The target is a hemerythrin-like domain-containing protein from Actinomycetota.

Target sequence: MPDIVEIIKEQHRQVEELLTRVEEEDADQAALMQEVARLLLPHSEAEESFVYPAIRDLAAEQGDEVKDGIAEHHQVEEMLQNLLRGDAGDPGYGGTVAAIAGELRHHVQEEEEELLPILAERLDDVQREEMGRRFLEATTGSLPGDQADGEDGDEHAATRKELYEKAKEQHVPGRSRMNKQELADAVGES

Starting minibinder: MKDLLKMLDEMYELASKLEKNYDEKIEKKAKKKFDEFFEAAKDYGFEEINPDIFKSMKYLADLVDEKNPKAIKLYIDVYKRQIKKAEKQ

A model of the two together, with the target as the first chain:
Amino acid sequence: MPDIVEIIKEQHRQVEELLTRVEEEDADQAALMQEVARLLLPHSEAEESFVYPAIRDLAAEQGDEVKDGIAEHHQVEEMLQNLLRGDAGDPGYGGTVAAIAGELRHHVQEEEEELLPILAERLDDVQREEMGRRFLEATTGSLPGDQADGEDGDEHAATRKELYEKAKEQHVPGRSRMNKQELADAVGES
Amino acid sequence: MKDLLKMLDEMYELASKLEKNYDEKIEKKAKKKFDEFFEAAKDYGFEEINPDIFKSMKYLADLVDEKNPKAIKLYIDVYKRQIKKAEKQ
Repeated sequence: MPDIVEIIKEQHRQVEELLTRVEEEDADQAALMQEVARLLLPHSEAEESFVYPAIRDLAAEQGDEVKDGIAEHHQVEEMLQNLLRGDAGDPGYGGTVAAIAGELRHHVQEEEEELLPILAERLDDVQREEMGRRFLEATTGSLPGDQADGEDGDEHAATRKELYEKAKEQHVPGRSRMNKQELADAVGES
Repeated sequence: MKDLLKMLDEMYELASKLEKNYDEKIEKKAKKKFDEFFEAAKDYGFEEINPDIFKSMKYLADLVDEKNPKAIKLYIDVYKRQIKKAEKQ
């Protein structure tokens, strides 16, 4: 069962793979950097929302490192926004890609060396697994083991599968991203 | 490293001037200062410290050509953070 430390490291490996691909000859840098942003932005937001606060509470002496991590997130996010608003043919584009990659790789290394061990050392297994579940929900929209719970009571409430098939028949746009309640609303079966 | 930080402060001031008003003379001075910074970082050995950040330093003059002084200032802040981190090690 993955815990918060394992999940964060796994997402770091995914981002780092994209950064390596972006440096390859003939890479579609714009598409790859859009994917970096798609993975990184929810990741950084979740870290700032509840992971970094937990580290600060567990280890007050790491307050400066937490502040550095937040500042690095914001700098990378601003560079990403500028990159994504521009064109891949712009003269400074490659420099911005390199700056993002260098800042991210350094940030990832410091986080894994200085901050994540605090979670591993000072939270028990249950606490780390709960934080990991919360992190996955925040970054992917799903929880491990979080499947649509069909209501099997004496009321005939439609399951997610039934609502999805109805939305498919009605050609509801975006139905694949909808949860059970969103599907019910879309097909008029709240 | 302190010389690099001083050069970055001077570069930040030049970028601020360009942000307020485009000036071809200031643009030329900024490009020269950025090239000097890149060579100073190379002589210091910054490439071994953070190769990707060092690589990005080569493109600073291109950002002057794009007339994007806000982006230049963002790069300078990134470089200052990275240089200060290298000093702590």

All structures and binding outcomes here are computational predictions, not laboratory measurements.

## Design 1: Y75L

The binder's Tyr75, on helix 4, lay against the target's Gly95, Thr96 and Ala99 and hydrogen-bonded to Thr96. The short version for Y75L: much better predicted binding.

Leu75 traded those contacts for the target's Met79. Elsewhere in the binder, Ser56 gained a hydrogen bond to the target's Gly95 backbone, and Val78 reached target Glu103. A medium-sized nonpolar side chain may have let the helices settle closer together. This design became the parent.

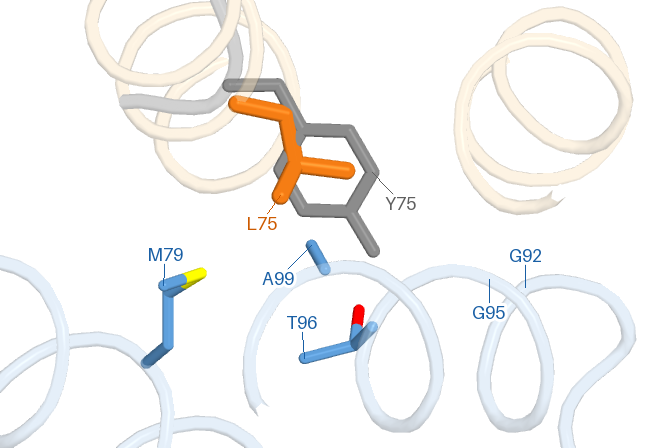
Y75L, with the old side chain gray, the new one orange, and target Met79, Gly92, Gly95, Thr96 and Ala99 blue. Here and below, any dashes link polar atoms that lie close in one sampled model; the text follows the consensus of the predictions, so the two can differ.

## Design 2: S56W and Q82H

The binder's Ser56, on helix 3, met target Gly95, Ala98 and Ala99, while its Gln82, on helix 4, touched target His106. What these edits did to predicted binding was weaken it sharply.

No reliable bound structure emerged. Tryptophan probably needed more room than the site offered, though Q82H may also have contributed.

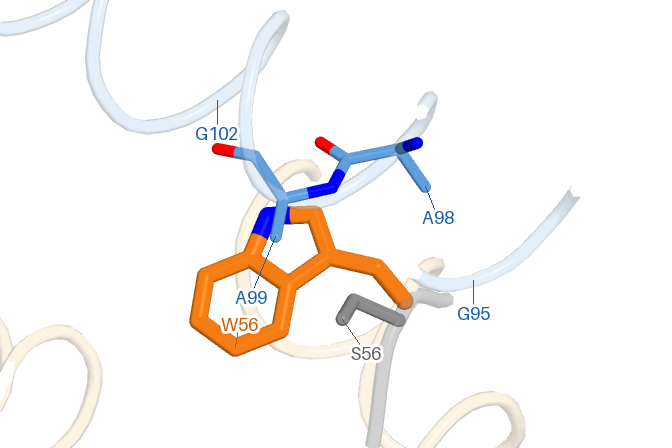
S56W laid onto the parent's pose, near target Gly95, Ala98, Ala99 and Gly102.

## Design 3: L74F and R81K

On binder helix 4, Leu74 rested on target Glu78 and Met79. Nearby Arg81 formed a salt bridge with target Asp68, touched Glu72 and hydrogen-bonded to Gln75. The computed change in binding was a large decrease.

The binder could not be placed with confidence. Lysine keeps arginine's charge but offers fewer hydrogen bonds, and phenylalanine is bulkier than leucine, so either edit could have been responsible.

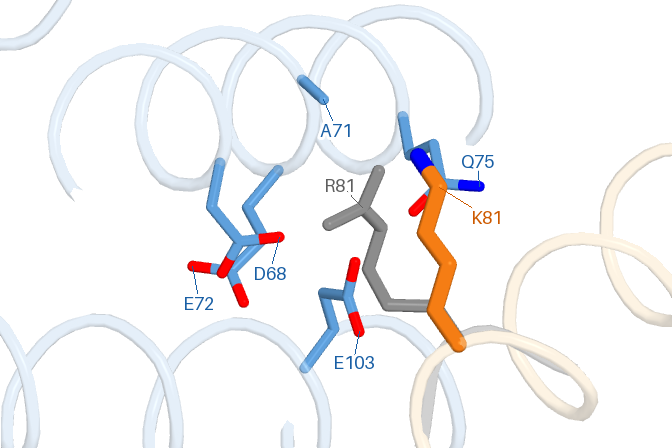
R81K laid onto the parent's pose, near target Asp68, Glu72 and Gln75.

## Design 4: I53F and L75V

The binder's Ile53, on helix 3, sat against target Ala99 and Gly102, and its Leu75 against target Met79. This variant was predicted to be strongly affinity-lowering.

The binder shifted: Phe53 had no steady partner, Val75 met target Pro2, and Asp52 lost its salt bridge to target Arg105. Adding bulk on one helix while removing it from the other may have spoiled the fit.

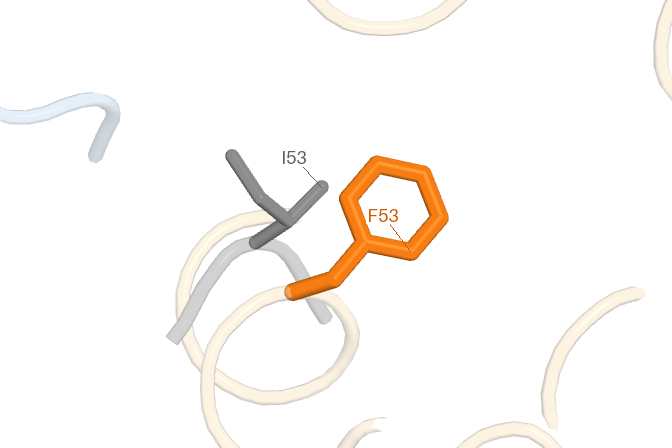
I53F, with the parent laid onto the new pose and no target residue close enough to draw.

## Design 5: D52I, L74F and L75G

Besides pairing with target Arg105, Asp52 on binder helix 3 touched target Ala101 and Gly102 and lay near the like-charged Glu23. The binder's Leu74 and Leu75 both met target Met79. Modelled binding under these edits was severely impaired.

The resulting pose was uncertain. Plausible costs include removing a charge pair and putting a flexible glycine inside a helix.

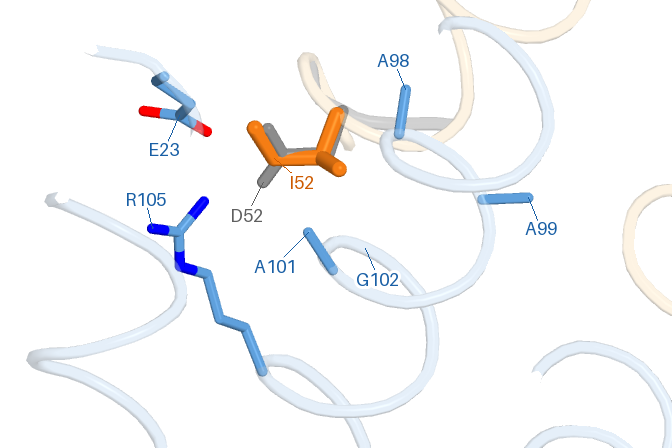
D52I laid onto the parent's pose, near target Glu23, Ala101, Gly102 and Arg105.

## Design 6: L63Y

Leu63, on binder helix 3, covered target Gly92. Compared with the parent, L63Y produced looser predicted binding.

Tyr63 leaned on target Pro91 instead, while the binder's Asp62 lost that proline and its Glu66 lost target Asp90. The larger ring may have nudged its neighbors away from this target loop.

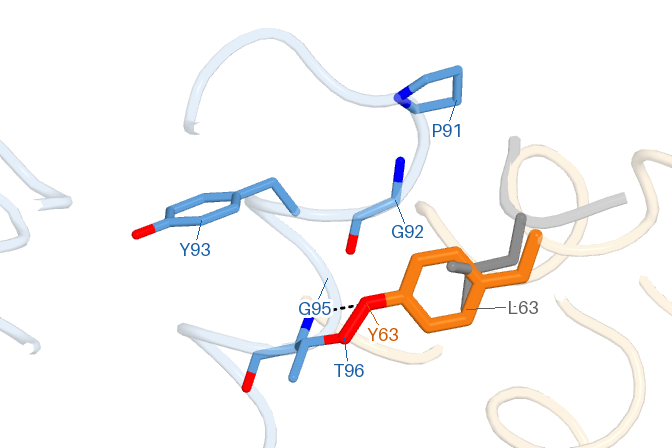
L63Y beside target Pro91, Gly92 and Thr96.

## Design 7: S56M and L74R

The binder's Ser56 bonded to the target's Gly95 backbone, and its Leu74 lay on target Glu78 and Met79. In short, the pair was expected to bind much worse.

No dependable complex was found. Methionine is larger than serine and lacks its hydroxyl, again suggesting a cramped site, but placing a charge beside target Met79 could also have hurt.

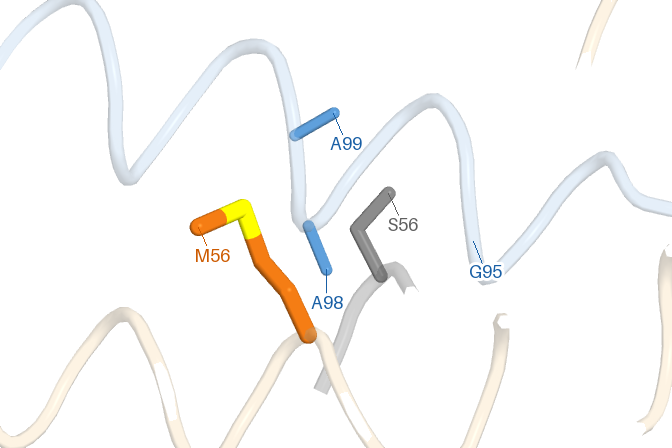
S56M beside target Gly95, Ala98 and Ala99.

## Design 8: E66Q and A71L

Glu66, on binder helix 3, touched target Pro91 and the like-charged Asp90 and hydrogen-bonded to the Gly92 backbone. Ala71, on binder helix 4, only grazed target Asn82. The effect of these edits on predicted binding was to strengthen it.

Gln66 hydrogen-bonded to target Asp90 instead of Gly92, and Leu71 settled against Asn82. The binder's Asp65 and Leu74 also picked up target Pro91 and Gln75, respectively. Reduced repulsion, fuller packing or both could explain the gain. Both edits joined Y75L in the new parent.

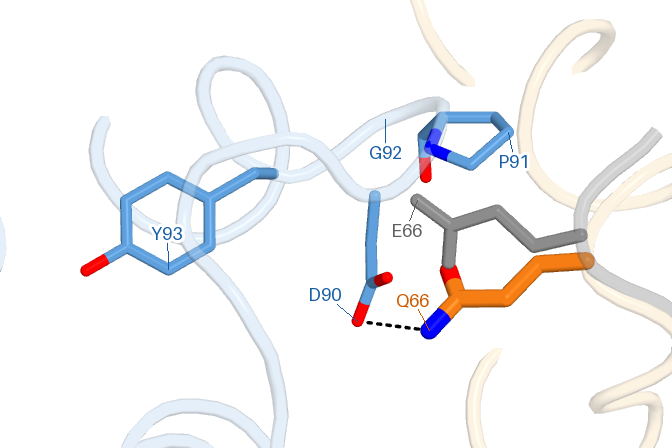
E66Q beside target Asp90, Pro91, Gly92 and Tyr93.

## Design 9: L75Q and D77Y

On binder helix 4, Leu75 touched target Met79, and Asp77 just brushed target Gln75. The prediction marked this variant as sharply affinity-lowering.

The binder's new glutamine hydrogen-bonded to target Gln75, and its Tyr77 met target Ala71. However, position 75 left target Met79, and binder Ser56 lost its bond to the target backbone. The new contacts may have drawn the binder into a poorer fit.

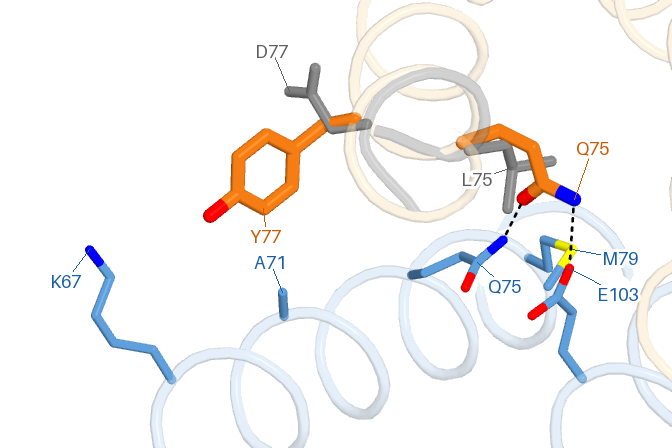
L75Q and D77Y, with the parent laid onto the new pose, near target Ala71, Gln75 and Met79.

## Design 10: V78A and K85R

Also on binder helix 4, Val78 nestled among target Gln75, Met79 and Glu103, while Lys85 formed salt bridges with target Asp68, Glu72 and Glu110 and touched His106. The predicted change in binding was a steep drop.

Ala78 kept only target Glu103. Arg85 added a hydrogen bond to target His106, but both it and binder Arg81 lost target Asp68. Thinner packing and lost charge pairs probably outweighed the new bond.

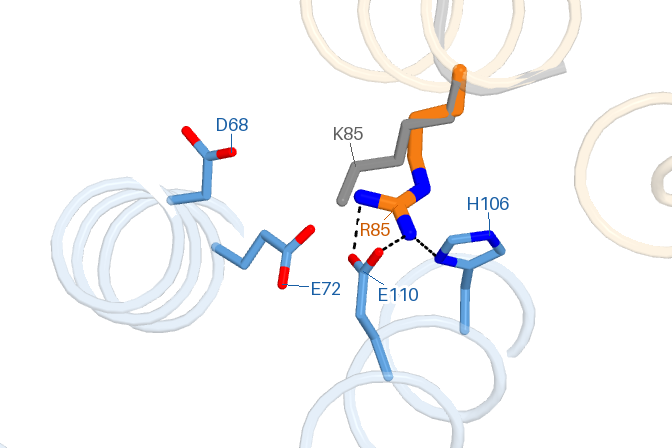
K85R among target Asp68, Glu72, His106 and Glu110.

## Design 11: I53R, Q66V and K85Y

In the parent, Ile53 lay on target Ala99 and Gly102, Gln66 bonded to target Asp90, and Lys85 engaged the target's acidic cluster. With these edits, computed binding was greatly impaired.

There was no trustworthy pose to inspect. Tyrosine cannot replace lysine's salt bridges, and arginine may suit the small nonpolar patch poorly, but the effects could not be separated.

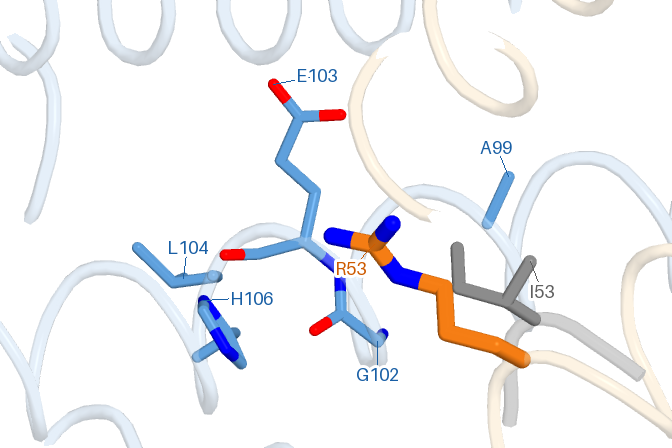
I53R laid onto the parent's pose, near target Ala99, Gly102 and Glu103.

## Design 12: K25E and L71K

Lys25, on binder helix 2, made no lasting contact with the target, while the binder's Leu71 rested on target Asn82. Relative to the parent, the edits gave far looser modelled binding.

Glu25 stayed off the interface, and Lys71 hydrogen-bonded to target Asn82 and Thr96. Meanwhile, the binder's Asp65, Leu74 and Val78 lost target Pro91, Gln75 and Glu103, respectively. The new bonds may have come at the expense of packing, although the charge reversal at 25 could have mattered indirectly.

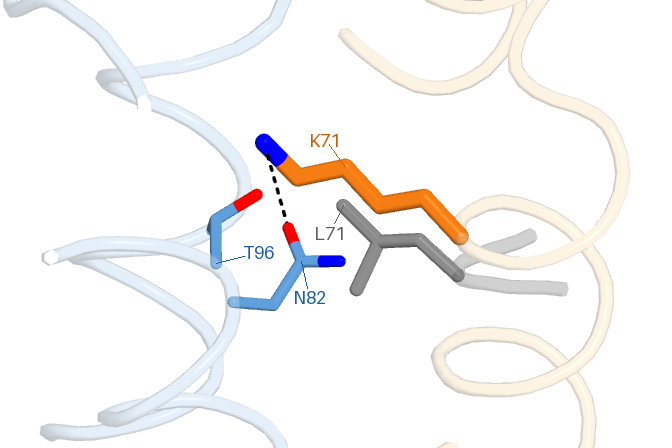
L71K beside target Asn82 and Thr96.

## Design 13: K55L, L63K and L75V

Lys55, on binder helix 3, touched target Ala98, while the binder's Leu63 and Leu75 met target Gly92 and Met79, respectively. The prediction in brief: much worse binding.

The binder's placement was unresolved. Valine at 75 had also appeared in design 4, hinting that it is too short, but other edits accompanied it both times.

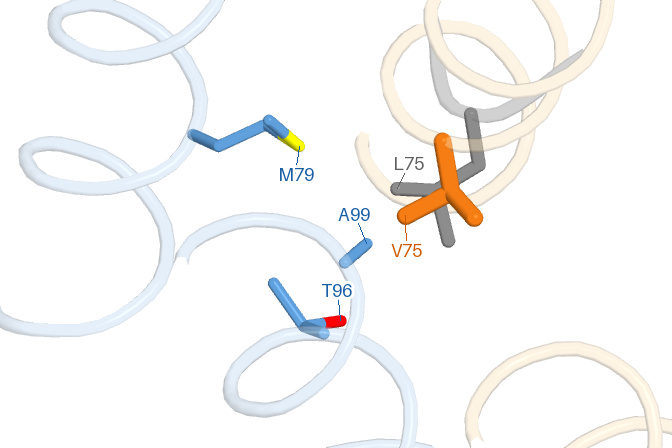
L75V near target Met79, Thr96 and Ala99.

## Design 14: D52T and L74Y

The binder's Asp52 paired with target Arg105, and its Leu74 fitted against target Gln75, Glu78 and Met79. What the pair did to computed binding was weaken it greatly.

No convincing pose resulted. Threonine cannot supply the salt bridge, and an aromatic ring at 74 may fit poorly, as phenylalanine perhaps did earlier.

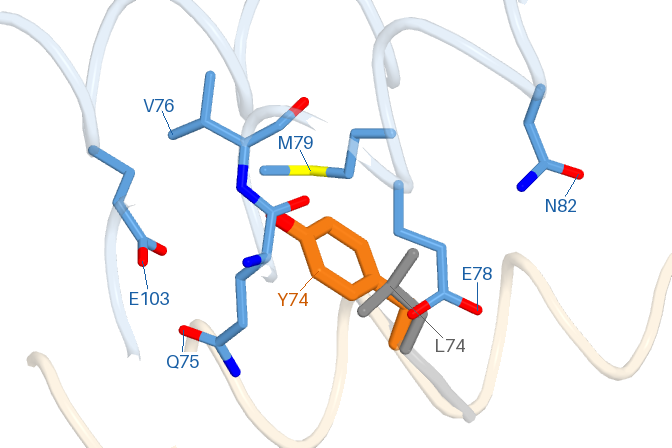
L74Y laid onto the parent's pose, near target Gln75, Glu78 and Met79.

## Design 15: D52Y and L75W

These edits put aromatic rings in place of the binder's Asp52, the partner of target Arg105, and its Leu75, the partner of target Met79. The variant came out as strongly affinity-lowering in the prediction.

Tyr52 touched target Gly102 and Arg105 without a salt bridge. Trp75 spread across target Met79, Gly95, Thr96 and Ala99, while binder Ser56 lost its hold on Gly95. Like the original tyrosine, tryptophan may have propped the helices apart, though the missing charge pair is also a candidate.

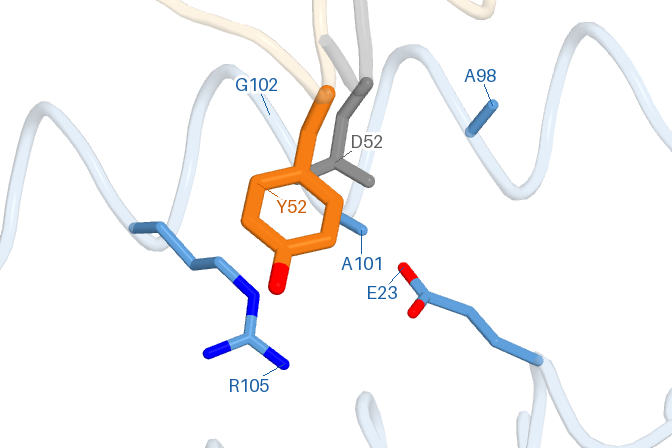
D52Y near target Glu23, Ala101, Gly102 and Arg105.

## Design 16: D62F, L63Y and Q66E

Along binder helix 3, Asp62 touched target Pro91, Leu63 covered target Gly92, and Gln66 bonded to target Asp90. Predicted binding under these edits was improved.

Phe62 lay across target Pro91 and Gly92. Tyr63 hydrogen-bonded to the target's Gly92 backbone and to both backbone and side chain of Thr96. The restored Glu66 regained its bond to target Gly92, despite nearby Asp90. Elsewhere, binder Asn50 bonded to the target's Gly102 backbone, while binder Ser56 lost its hydrogen bond and Leu75 left target Met79.

L63Y alone had been unfavorable, so context mattered. Perhaps Phe62, or the Leu71 acquired since, helped position the tyrosine. This design became the parent.

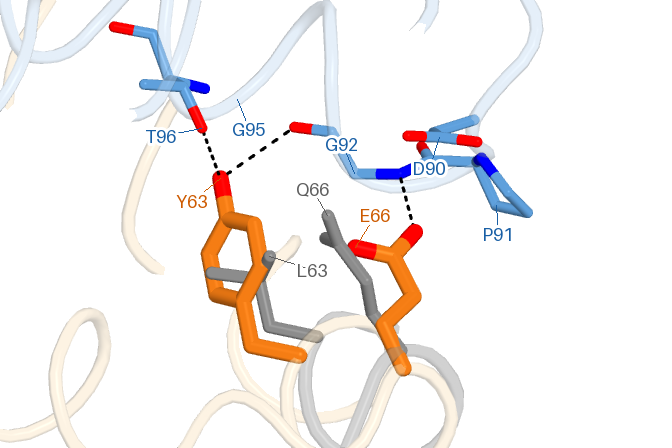
L63Y and Q66E beside target Asp90, Pro91, Gly92 and Thr96.

## Design 17: Y59F, Y63R and E66I

Tyr59, on binder helix 3, lay over target Gly92, Gly94 and Gly95. The binder's Tyr63 bonded to target Gly92 and Thr96, and its Glu66 to Gly92. Compared with the parent, these edits produced much looser predicted binding.

Phe59 kept target Gly94 and Gly95, but Arg63 only skimmed target Pro91, and Ile66 had no stable partner. Binder Phe62 also lost its packing. Losing the hydrogen bonds probably loosened this end of the helix.

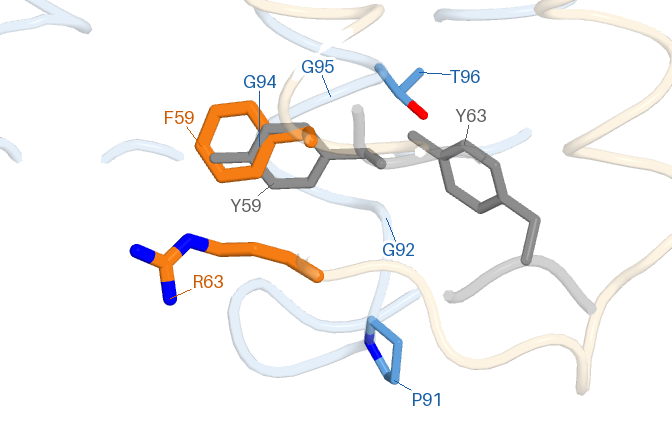
Y59F and Y63R near target Pro91, Gly92, Gly94, Gly95 and Thr96.

## What the predictions favor

Design 16 was the best overall, with far better predicted binding than the start. It carried D62F, L63Y, A71L and Y75L.

Final sequence: MKDLLKMLDEMYELASKLEKNYDEKIEKKAKKKFDEFFEAAKDYGFEEINPDIFKSMKYLAFYVDEKNPKLIKLLIDVYKRQIKKAEKQ

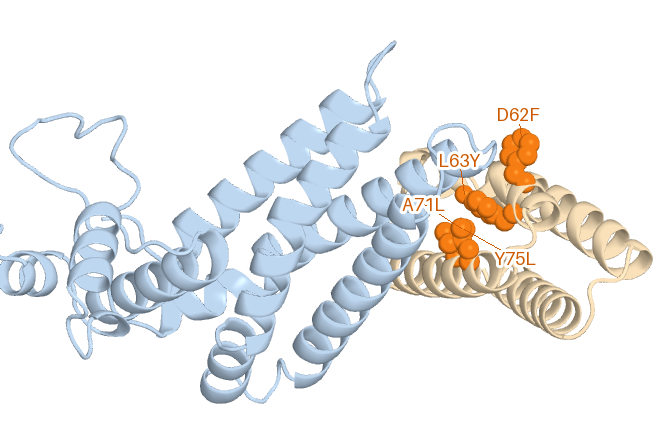
The final complex, with the target pale blue, the binder pale orange, and side chains that differ from the start as orange spheres.

On binder helix 3, the predictions favor aromatic rings at 59, 62 and 63 over the glycine-rich surface around target Gly92, where the backbone is exposed for packing and for hydrogen bonds from Tyr63 and Glu66. Tyrosine at 63 was favored only in combination. Closer to target Ala99, the binder kept a nonpolar Ile53 and a small Ser56.

On binder helix 4, they favor medium-sized aliphatic side chains: leucine at 71, 74 and 75 and valine at 78, around target Met79 and Asn82. Y75L was the only gain traced to a single edit, and since Leu75 ended without a steady contact, its benefit may lie mainly in removing the ring. Complementary charges complete the interface, with binder Asp52 facing target Arg105, and binder Arg81 and Lys85 facing the cluster of target Asp68, Glu72 and Glu110.

The predictions disfavor disturbing those charge pairs, enlarging binder positions 53, 56 or 74, shrinking 78, or replacing the helix 4 leucines with polar residues, even ones that add hydrogen bonds. These warnings come from combined edits, so each is less certain for any one position.